Designing an antibody Fv against a bacterial ESAT-6-like protein

The target was a bacterial ESAT-6-like protein, a member of a family of small helical proteins. Its sequence was: MPSSHLPTEDLRRLASELGRAGRVNDEALAGLDRSLAALEVKWSGAAQEAFYRQFQSLRPQMARLGVHLQLVAQQVEALVQRFESVDRS

The starting binder was this antibody Fv: VH: QVQLVQSGAEVKKPGASVKVSCKVSGYTDDIYIIHWVRQAPGKGLEWMGGFVLDFDFPIYAQKFQGRVTMTEDTSTDTAYMELSSLRSEDTAVYYCATSEVIGGQPRGMDPWGRGTLVTVSS VL: QSALTQPPSASGSPGQSVTISCTGTSSDVGGFDYVSWYQQHPGKAPKLMIYEVSKRASGVPDRFSGSKSGNTASLTVSGLQAEDEADYYCSSGGKSLFSPVFGTGTKVTVL

Predicted starting complex, target first:
């Protein structure tokens, strides 16, 4: 239910959680990159090539998701800051 | 190798709008931010806003909120910055610049466009 | 967000070293490693010299070095050459990765 006051503490926590989710996503992607590089030395053949093509398709989507989470976090922070600058209690 | 080509110089009257273009080429599947930075004569660099290529989500500096719009035409790989309600103090060189996002972190701005001089005079 | 503070000018003779300071706050320079340095010759676009505090951009000679301590970042140009005469700007990101702040600029003169 909307209120006459912006729930700024909850929104700050949401922005923090979105930012953290973006960082976790980026760390996971970095970890996958390292694992696949190491595996490439040890694994070859048609099955490996098919798997790597799938990952190359997936990788940009994961990278974009991480950035998108940070952008939304930034917008939530901006909303809170704008509300607080108007509210001079 | 990323290259940025900006539109040519403009002369505008107070109250008009200007739309500066920045054609982007040579980028990869990595994530890039297009920044717009201006520099008034004899003054320093001023960040106006940024736009992540292929996203629907520009971020504007508070000073320019309500006067600036940043967009992209993906069919021509061209970014645009439009500044409305021009005043004489908006006379400046307007730069586009890129930063690559690696590991969720934007790198420094490299490369820069050559700049577009916008002169606002009566 | 206030601009990062730089001295308005600095100078040195050929072969000497010049160090330029860039002072921010714990919310930008002090709290994060997102400091960059740009060189700008008259009539030209800025050129990235240093990013992430101390990393040199491609093609930048190793006589350009960066560091920071607390809320102050520094650019050192050693072995000063005539071509190093330019304006130098720092910038820093902060918690908001897509909203950098520039420094006030420093004119470096080679005597």
């Amino acid at each position: 239910m909307p209120s006459s006051h912006l729930p700024t503490e909850d929104l700050r926590r949401l922005a923090s959680e979105l930012g953290r989710a973006g960082r976790v996503n980026d760390e996971a992607l970095a970890g996958l990159d390292r694992s696949l590089a190491a595996l490439e030395v040890k694994w070859s053949g048609a099955a490996q090539e098919a798997f790597y093509r799938q990952f190359q398709s997936l990788r940009p989507q994961m990278a974009r998701l991480g950035v998108h989470l940070q952008l939304v976090a930034q917008q939530v922070e901006a909303l809170v800051q704008r509300f607080e600058s108007v509210d001079r209690s | 190798q990323v290259q940025l080509v900006q539109s040519g110089a403009e002369v505008k009257k107070p109250g008009a709008s200007v739309k500066v273009s920045c054609k982007v080429s040579g980028y990869t599947d990595d994530i890039y931010i297009i920044h717009w930075v201006r520099q008034a004569p004899g003054k320093g660099l001023e960040w106006m806003g940024g736009f992540v290529l292929d996203f629907d989500f520009p971020i504007y500096a508070q000073k320019f909120q309500g006067r600036v719009t940043m967009t992209e035409d993906t069919s021509t790989d061209t970014a645009y910055m439009e500044l409305s309600s021009l005043r004489s103090e908006d006379t400046a060189v307007y730069y586009c610049a890129t930063s690559e996002v690696i590991g969720g972190q934007p790198r420094g701005m490299d490369p820069w466009g050559r700049g577009t001089l916008v002169t606002v005079s009566s | 967000q206030s601009a990062l503070t730089q001295p308005p000018s600095a100078s040195g003779s050929p072969g000497q070293s010049v160090t330029i300071s860039c002072t921010g706050t714990s919310s930008d320079v002090g709290g994060f490693d997102y400091v960059s340095w740009y060189q700008q010759h008259p009539g030209k676009a800025p050129k990235l010299m240093i990013y992430e505090v101390s990393k040199r951009a491609s093609g930048v000679p190793d006589r350009f070095s960066g560091s920071k301590s607390g809320n102050t970042a520094s650019l050192t140009v050693s072995g000063l050459q005539a071509e190093d005469e330019a304006d130098y700007y720092c910038s820093s990101g902060g918690k908001s990765l897509f909203s950098p702040v520039f420094g006030t600029g420093t004119k470096v003169t080679v005597l």

The site lay on the target's helices, with D26, L29, A30 and D33 on one stretch, and hydrophobic V67, L71 and V72 among polar R64, H68, Q70, Q74 and Q75 on another. Binder residues are marked HC (heavy chain) or LC (light chain), unmarked residues belong to the target, and numbering is sequential along each chain. All structures and binding outcomes here were computed, not measured. A script chose the swaps, making each candidate from the baseline, the best design up to that point.

The first candidate carried LC F98→Y in CDR-L3. The starting design had no reliable placement on the target, so the old ring had no assignable contacts. Computed binding stayed level, and the baseline was kept. The added hydroxyl left the placement uncertain.

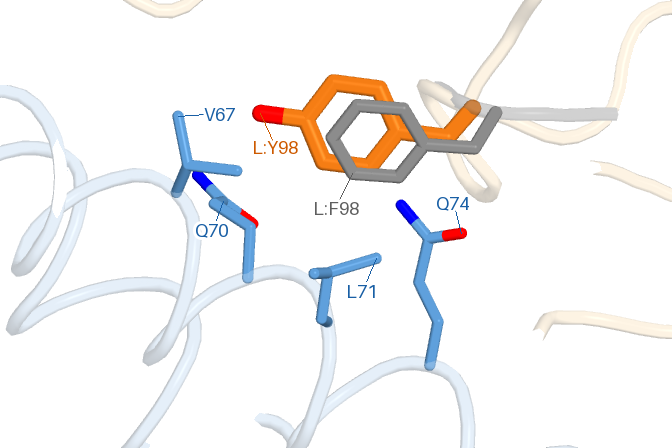
LC F98→Y is shown by V67, Q70, L71 and Q74, with the old side chain gray, the new one orange and target residues blue. Dashes in these pictures mark polar contacts in a single prediction; only those that persist from model to model count as bonds in the text.

HC I59→H replaced a CDR-H2 isoleucine, also without known partners. Computed binding hardly moved, and the swap was set aside. A more polar side chain did not settle where the antibody sat.

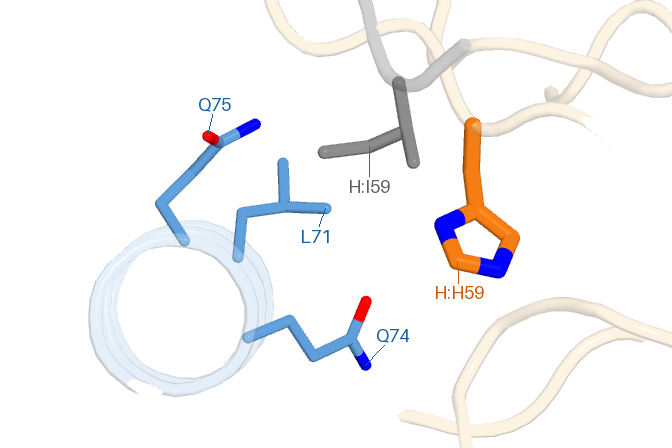
HC I59→H is shown with target L71, Q74 and Q75.

Next came HC I31→T in CDR-H1, HC G103→D in CDR-H3 and LC L97→F in CDR-L3, all at positions with undefined contacts. Computed binding went down, and none was kept. With the pose still uncertain, no structural cause could be given.

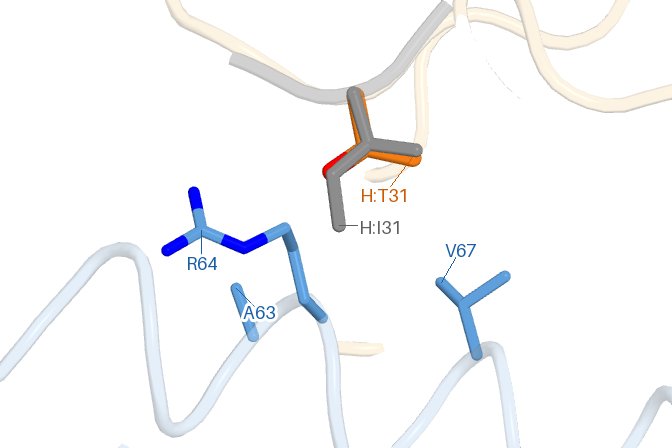
HC I31→T is shown with target A63, R64 and V67.

HC P58→I removed a CDR-H2 proline with no established contact. This left computed binding about the same and the baseline in place. Lifting proline's backbone constraint produced no dependable pose.

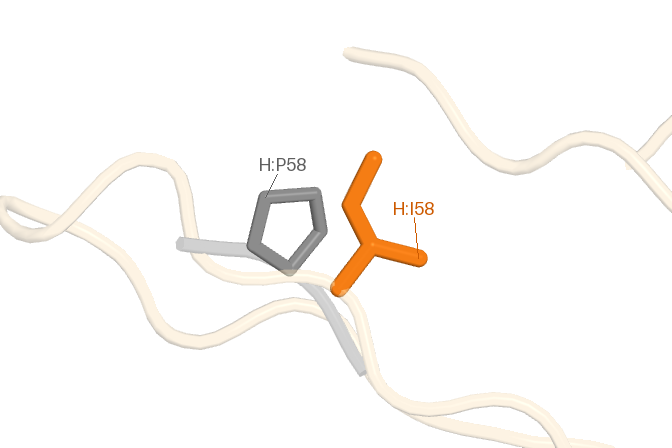
HC P58→I is shown, with no target residue near enough to draw.

LC L97→K put a long, charged side chain in place of a leucine whose partners were unknown. Computed binding went up, and this candidate became the baseline. The antibody now had a credible pose, with the lysine hydrogen-bonded to Q70. Its amine probably suited the glutamine's amide, to which neither leucine nor phenylalanine can offer a side-chain hydrogen bond.

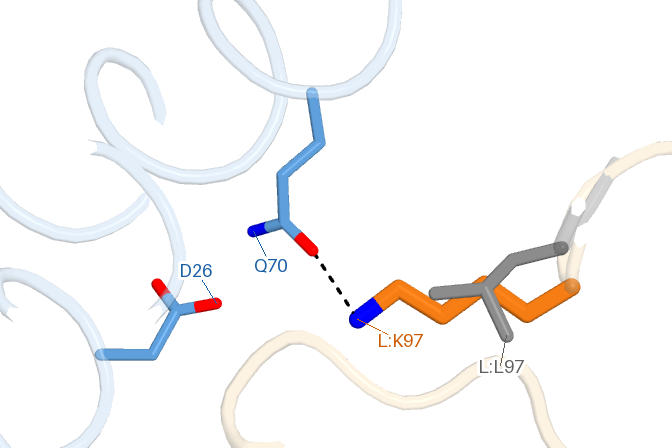
LC L97→K is shown with target D26 and Q70.

HC D29→T, HC V101→D and HC G104→R were tried together. The aspartate had grazed R64, the valine V67, and the glycine D26 and V67. Computed binding went down sharply, and all were discarded. The pose became uncertain again. A charge beside hydrophobic V67, or bulk in place of glycine, may have interfered, but the effects could not be separated.

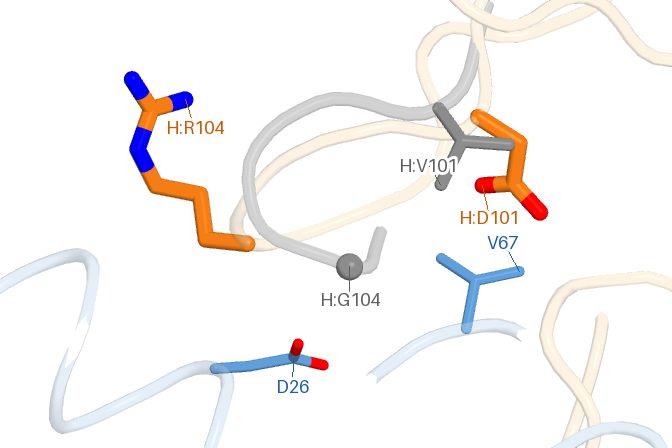
HC G104→R and HC V101→D are laid onto the earlier pose, by target D26 and V67.

LC S96→G removed a CDR-L3 side chain that lay against Q74 and hydrogen-bonded to it. Computed binding went up, and the swap was carried forward. Glycine only brushed Q74, but the backbone of LC F98 gained a hydrogen bond to it. The smaller, more flexible residue may have let the loop settle closer, trading a side-chain bond for a backbone one.

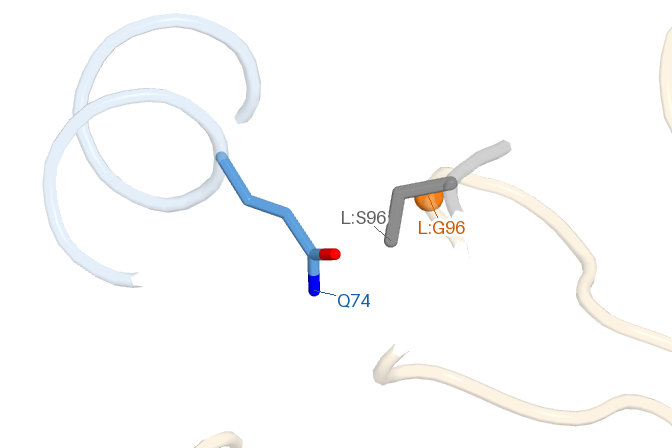
LC S96→G is shown with target Q74.

HC F57→Y added a hydroxyl to a CDR-H2 ring that rested on H68, L71, V72 and Q75. Computed binding went down, so phenylalanine stayed. Tyrosine hydrogen-bonded to the backbone of L71 but lost the packing on H68 and V72. Satisfying the hydroxyl probably pulled the ring out of a better fit.

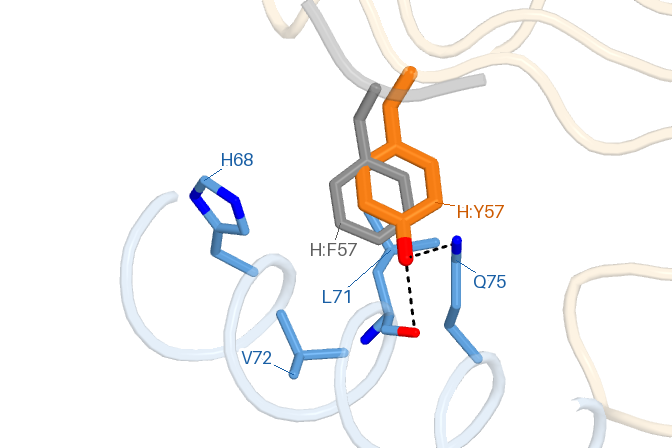
HC F57→Y is shown with target H68, L71, V72 and Q75.

HC G103→Y placed a large ring where glycine had just reached D26. With it, computed binding went up, giving a new baseline. The tyrosine lay against L29, A30 and D33 and hydrogen-bonded to D33. It likely helped by extending the interface across this helix, pairing a ring with nonpolar surface and a hydroxyl with a carboxylate.

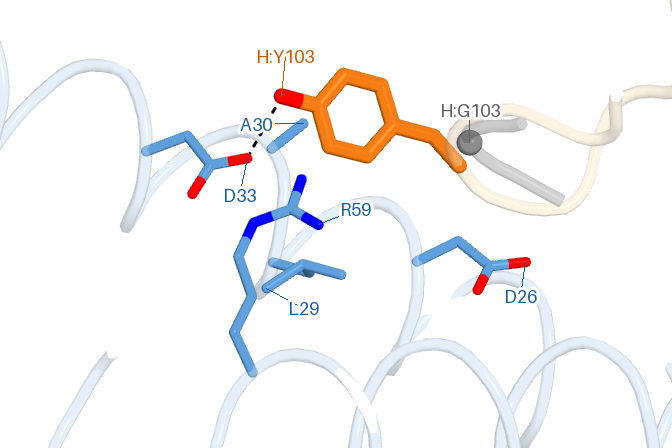
HC G103→Y is shown with target L29, A30 and D33.

The next candidate combined HC Y103→H, LC G96→F and LC K97→S. The tyrosine had covered L29, A30 and D33, the glycine had skimmed Q74, and the lysine had bonded to Q70 and, through backbone, to Q74. Computed binding went far down, and the baseline stood. Histidine bonded to D33 and R59, phenylalanine met A73, Q74 and E77, and HC G104 gained a backbone bond to Q70. However, serine scarcely reached Q70, and LC F98 lost its packing and bond with Q74. The disturbed CDR-L3 contacts may have outweighed the gains, though no single swap could be blamed.

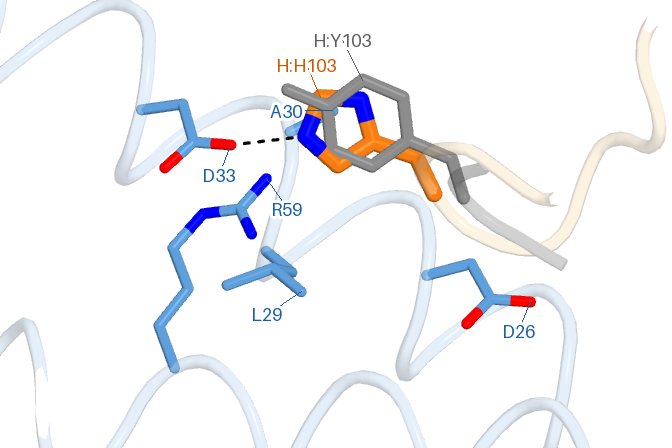
HC Y103→H is shown with target L29, A30, D33 and R59.

HC V101→I lengthened a CDR-H3 side chain in faint contact with V67. Computed binding was essentially unchanged, and the baseline kept valine. Isoleucine did pack against V67, but the extra contact apparently added little by itself.

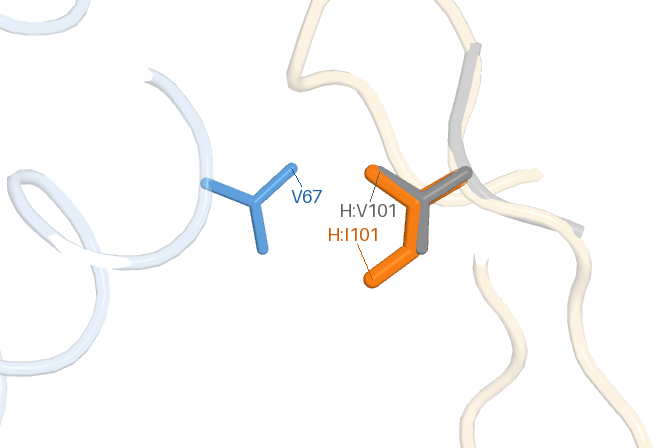
HC V101→I is shown with target V67.

HC I31→E put a charge where isoleucine had nestled against A63, R64 and V67. Computed binding went down, and the swap was dropped. Glutamate formed a salt bridge with R64 and still met V67, but left A63. Other contacts shifted too: HC V52 moved from L71 to V67, HC F55 lost V67 and HC F57 lost H68, while HC D29 reached P60 and HC D54 gained a backbone bond to R64. The new contacts seemingly did not repay the disrupted hydrophobic packing.

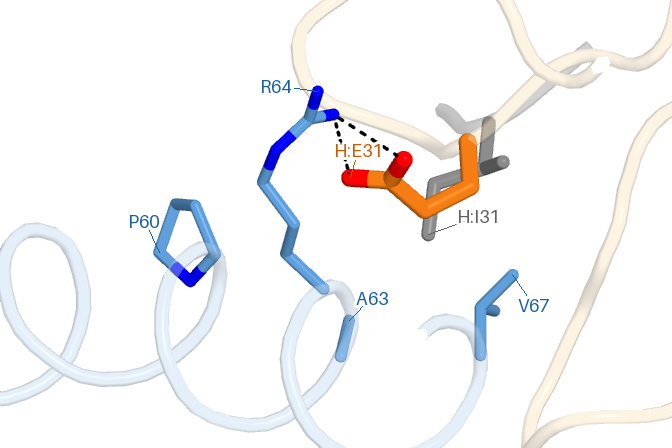
HC I31→E is shown with target P60, A63, R64 and V67.

HC G104→T added a branched side chain where glycine lightly touched D26, V67 and Q70. This sent computed binding down, and glycine remained. Threonine packed against those residues and G66 and hydrogen-bonded to D26, which HC Y103 now also met, yet HC F57 lost H68. Bulk here may have nudged the antibody out of position or strained the loop.

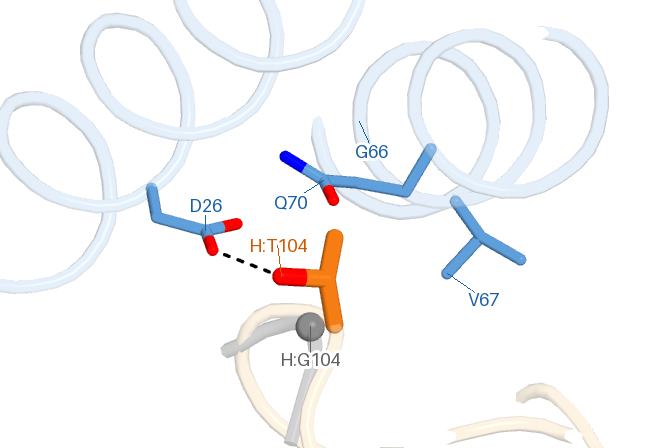
HC G104→T is shown with target D26, G66, V67 and Q70.

Another candidate joined HC V101→I, HC G108→P and LC F98→Y. The valine had grazed V67, the CDR-H3 glycine had no lasting target contact, and the phenylalanine had lain on V67, Q70, L71 and Q74, with a backbone bond to Q74. Computed binding went up, and all three entered the baseline. Isoleucine packed against V67, proline had no consistent partner, and tyrosine kept the old ring's contacts except V67. Proline may have stiffened the loop while the others shared out the hydrophobic surface, but this candidate alone could not apportion credit.

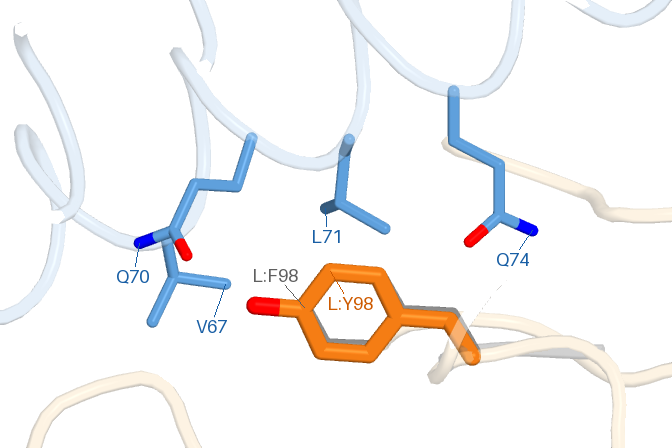
LC F98→Y is shown with target V67, Q70, L71 and Q74.

HC D54→E, HC Y103→I and LC Y98→I changed an aspartate at the edge of R64, the ring on L29, A30 and D33, and the ring on Q70, L71 and Q74. Computed binding went down steeply, and none was retained. No reliable pose remained. Losing both aromatic rings was a plausible cause, although the longer acid could have contributed.

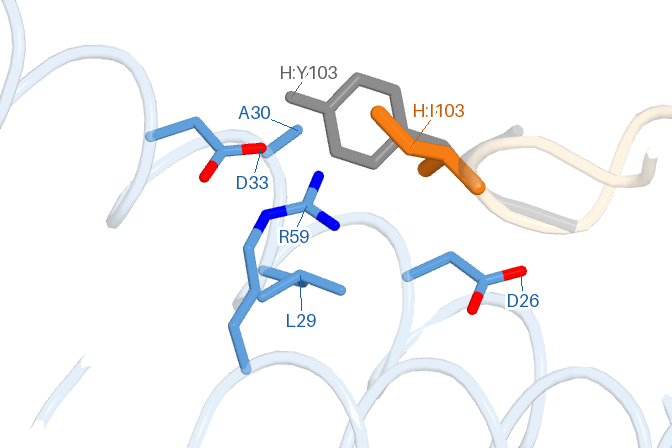
HC Y103→I is shown with target L29, A30 and D33.

HC Y103→L, HC G104→Y and LC K97→R replaced the tyrosine bonded to D33, the glycine near D26, V67 and Q70, and the lysine bonded to Q70 and Q74. Computed binding went down by a wide margin, leaving the baseline intact. The antibody could no longer be placed with confidence. Crowding at HC position 104 would fit the earlier results with threonine and arginine, but the other swaps could also have mattered.

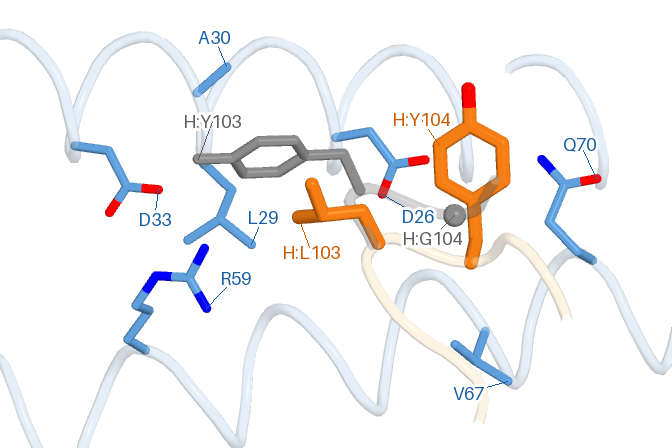
HC G104→Y and HC Y103→L are shown with target D26, L29, D33, V67 and Q70.

LC Y98→F took the hydroxyl off the ring lying on Q70, L71 and Q74. Computed binding went down, so tyrosine was kept. The packing survived, but the backbone bond to Q74 was lost. The hydroxyl may have helped position the loop, though the contacts did not show how. Its value seemed to depend on context, since phenylalanine had made that bond in earlier baselines and tyrosine had not helped the starting design.

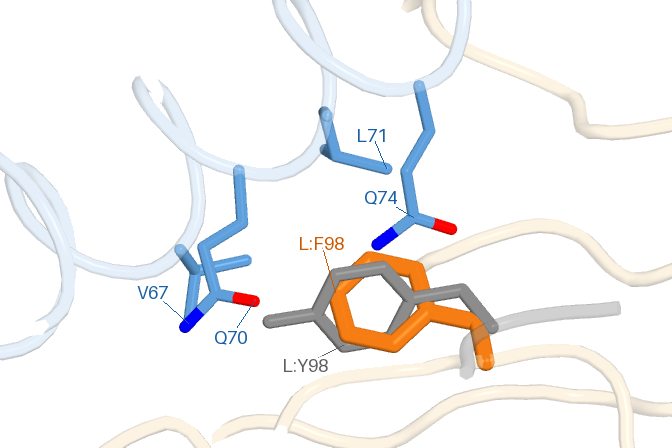
LC Y98→F is shown with target V67, Q70, L71 and Q74.

The best design carried HC V101→I, HC G103→Y, HC G108→P, LC S96→G, LC L97→K and LC F98→Y. Its computed binding was far above that of the start, and its interface was confidently predicted. Its sequence was: VH: QVQLVQSGAEVKKPGASVKVSCKVSGYTDDIYIIHWVRQAPGKGLEWMGGFVLDFDFPIYAQKFQGRVTMTEDTSTDTAYMELSSLRSEDTAVYYCATSEIIYGQPRPMDPWGRGTLVTVSS VL: QSALTQPPSASGSPGQSVTISCTGTSSDVGGFDYVSWYQQHPGKAPKLMIYEVSKRASGVPDRFSGSKSGNTASLTVSGLQAEDEADYYCSSGGKGKYSPVFGTGTKVTVL

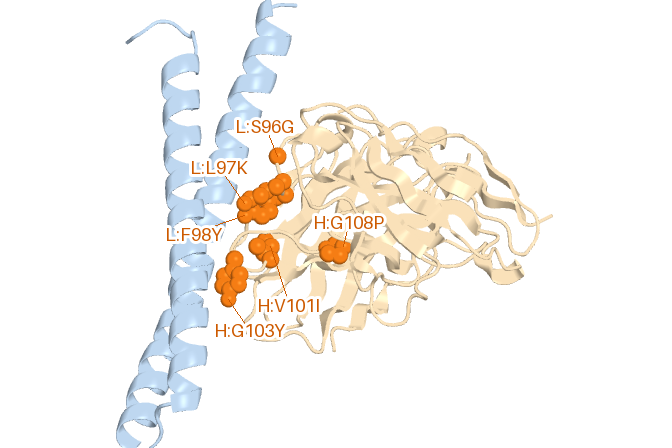
The final complex is shown with the target pale blue, the binder pale orange and side chains that differ from the start as orange spheres.

The predictions favored a hydrophobic center around target V67 and L71, covered by aliphatic HC I31, HC V52 and HC I101 and aromatic HC F55, HC F57 and LC Y98. Around it they favored hydrogen-bonding partners: tyrosine at HC 103 lying over L29 and A30 to reach D33, lysine at LC 97 for Q70, and the CDR-L3 backbone together with LC S99 for Q74. Glycine was preferred at LC 96 and HC 104, while the separate value of proline at HC 108 remained untested. They disfavored an acid at HC 31, a hydroxyl on the HC 57 ring and bulk at HC 104, each of which gained a polar contact at the expense of existing packing.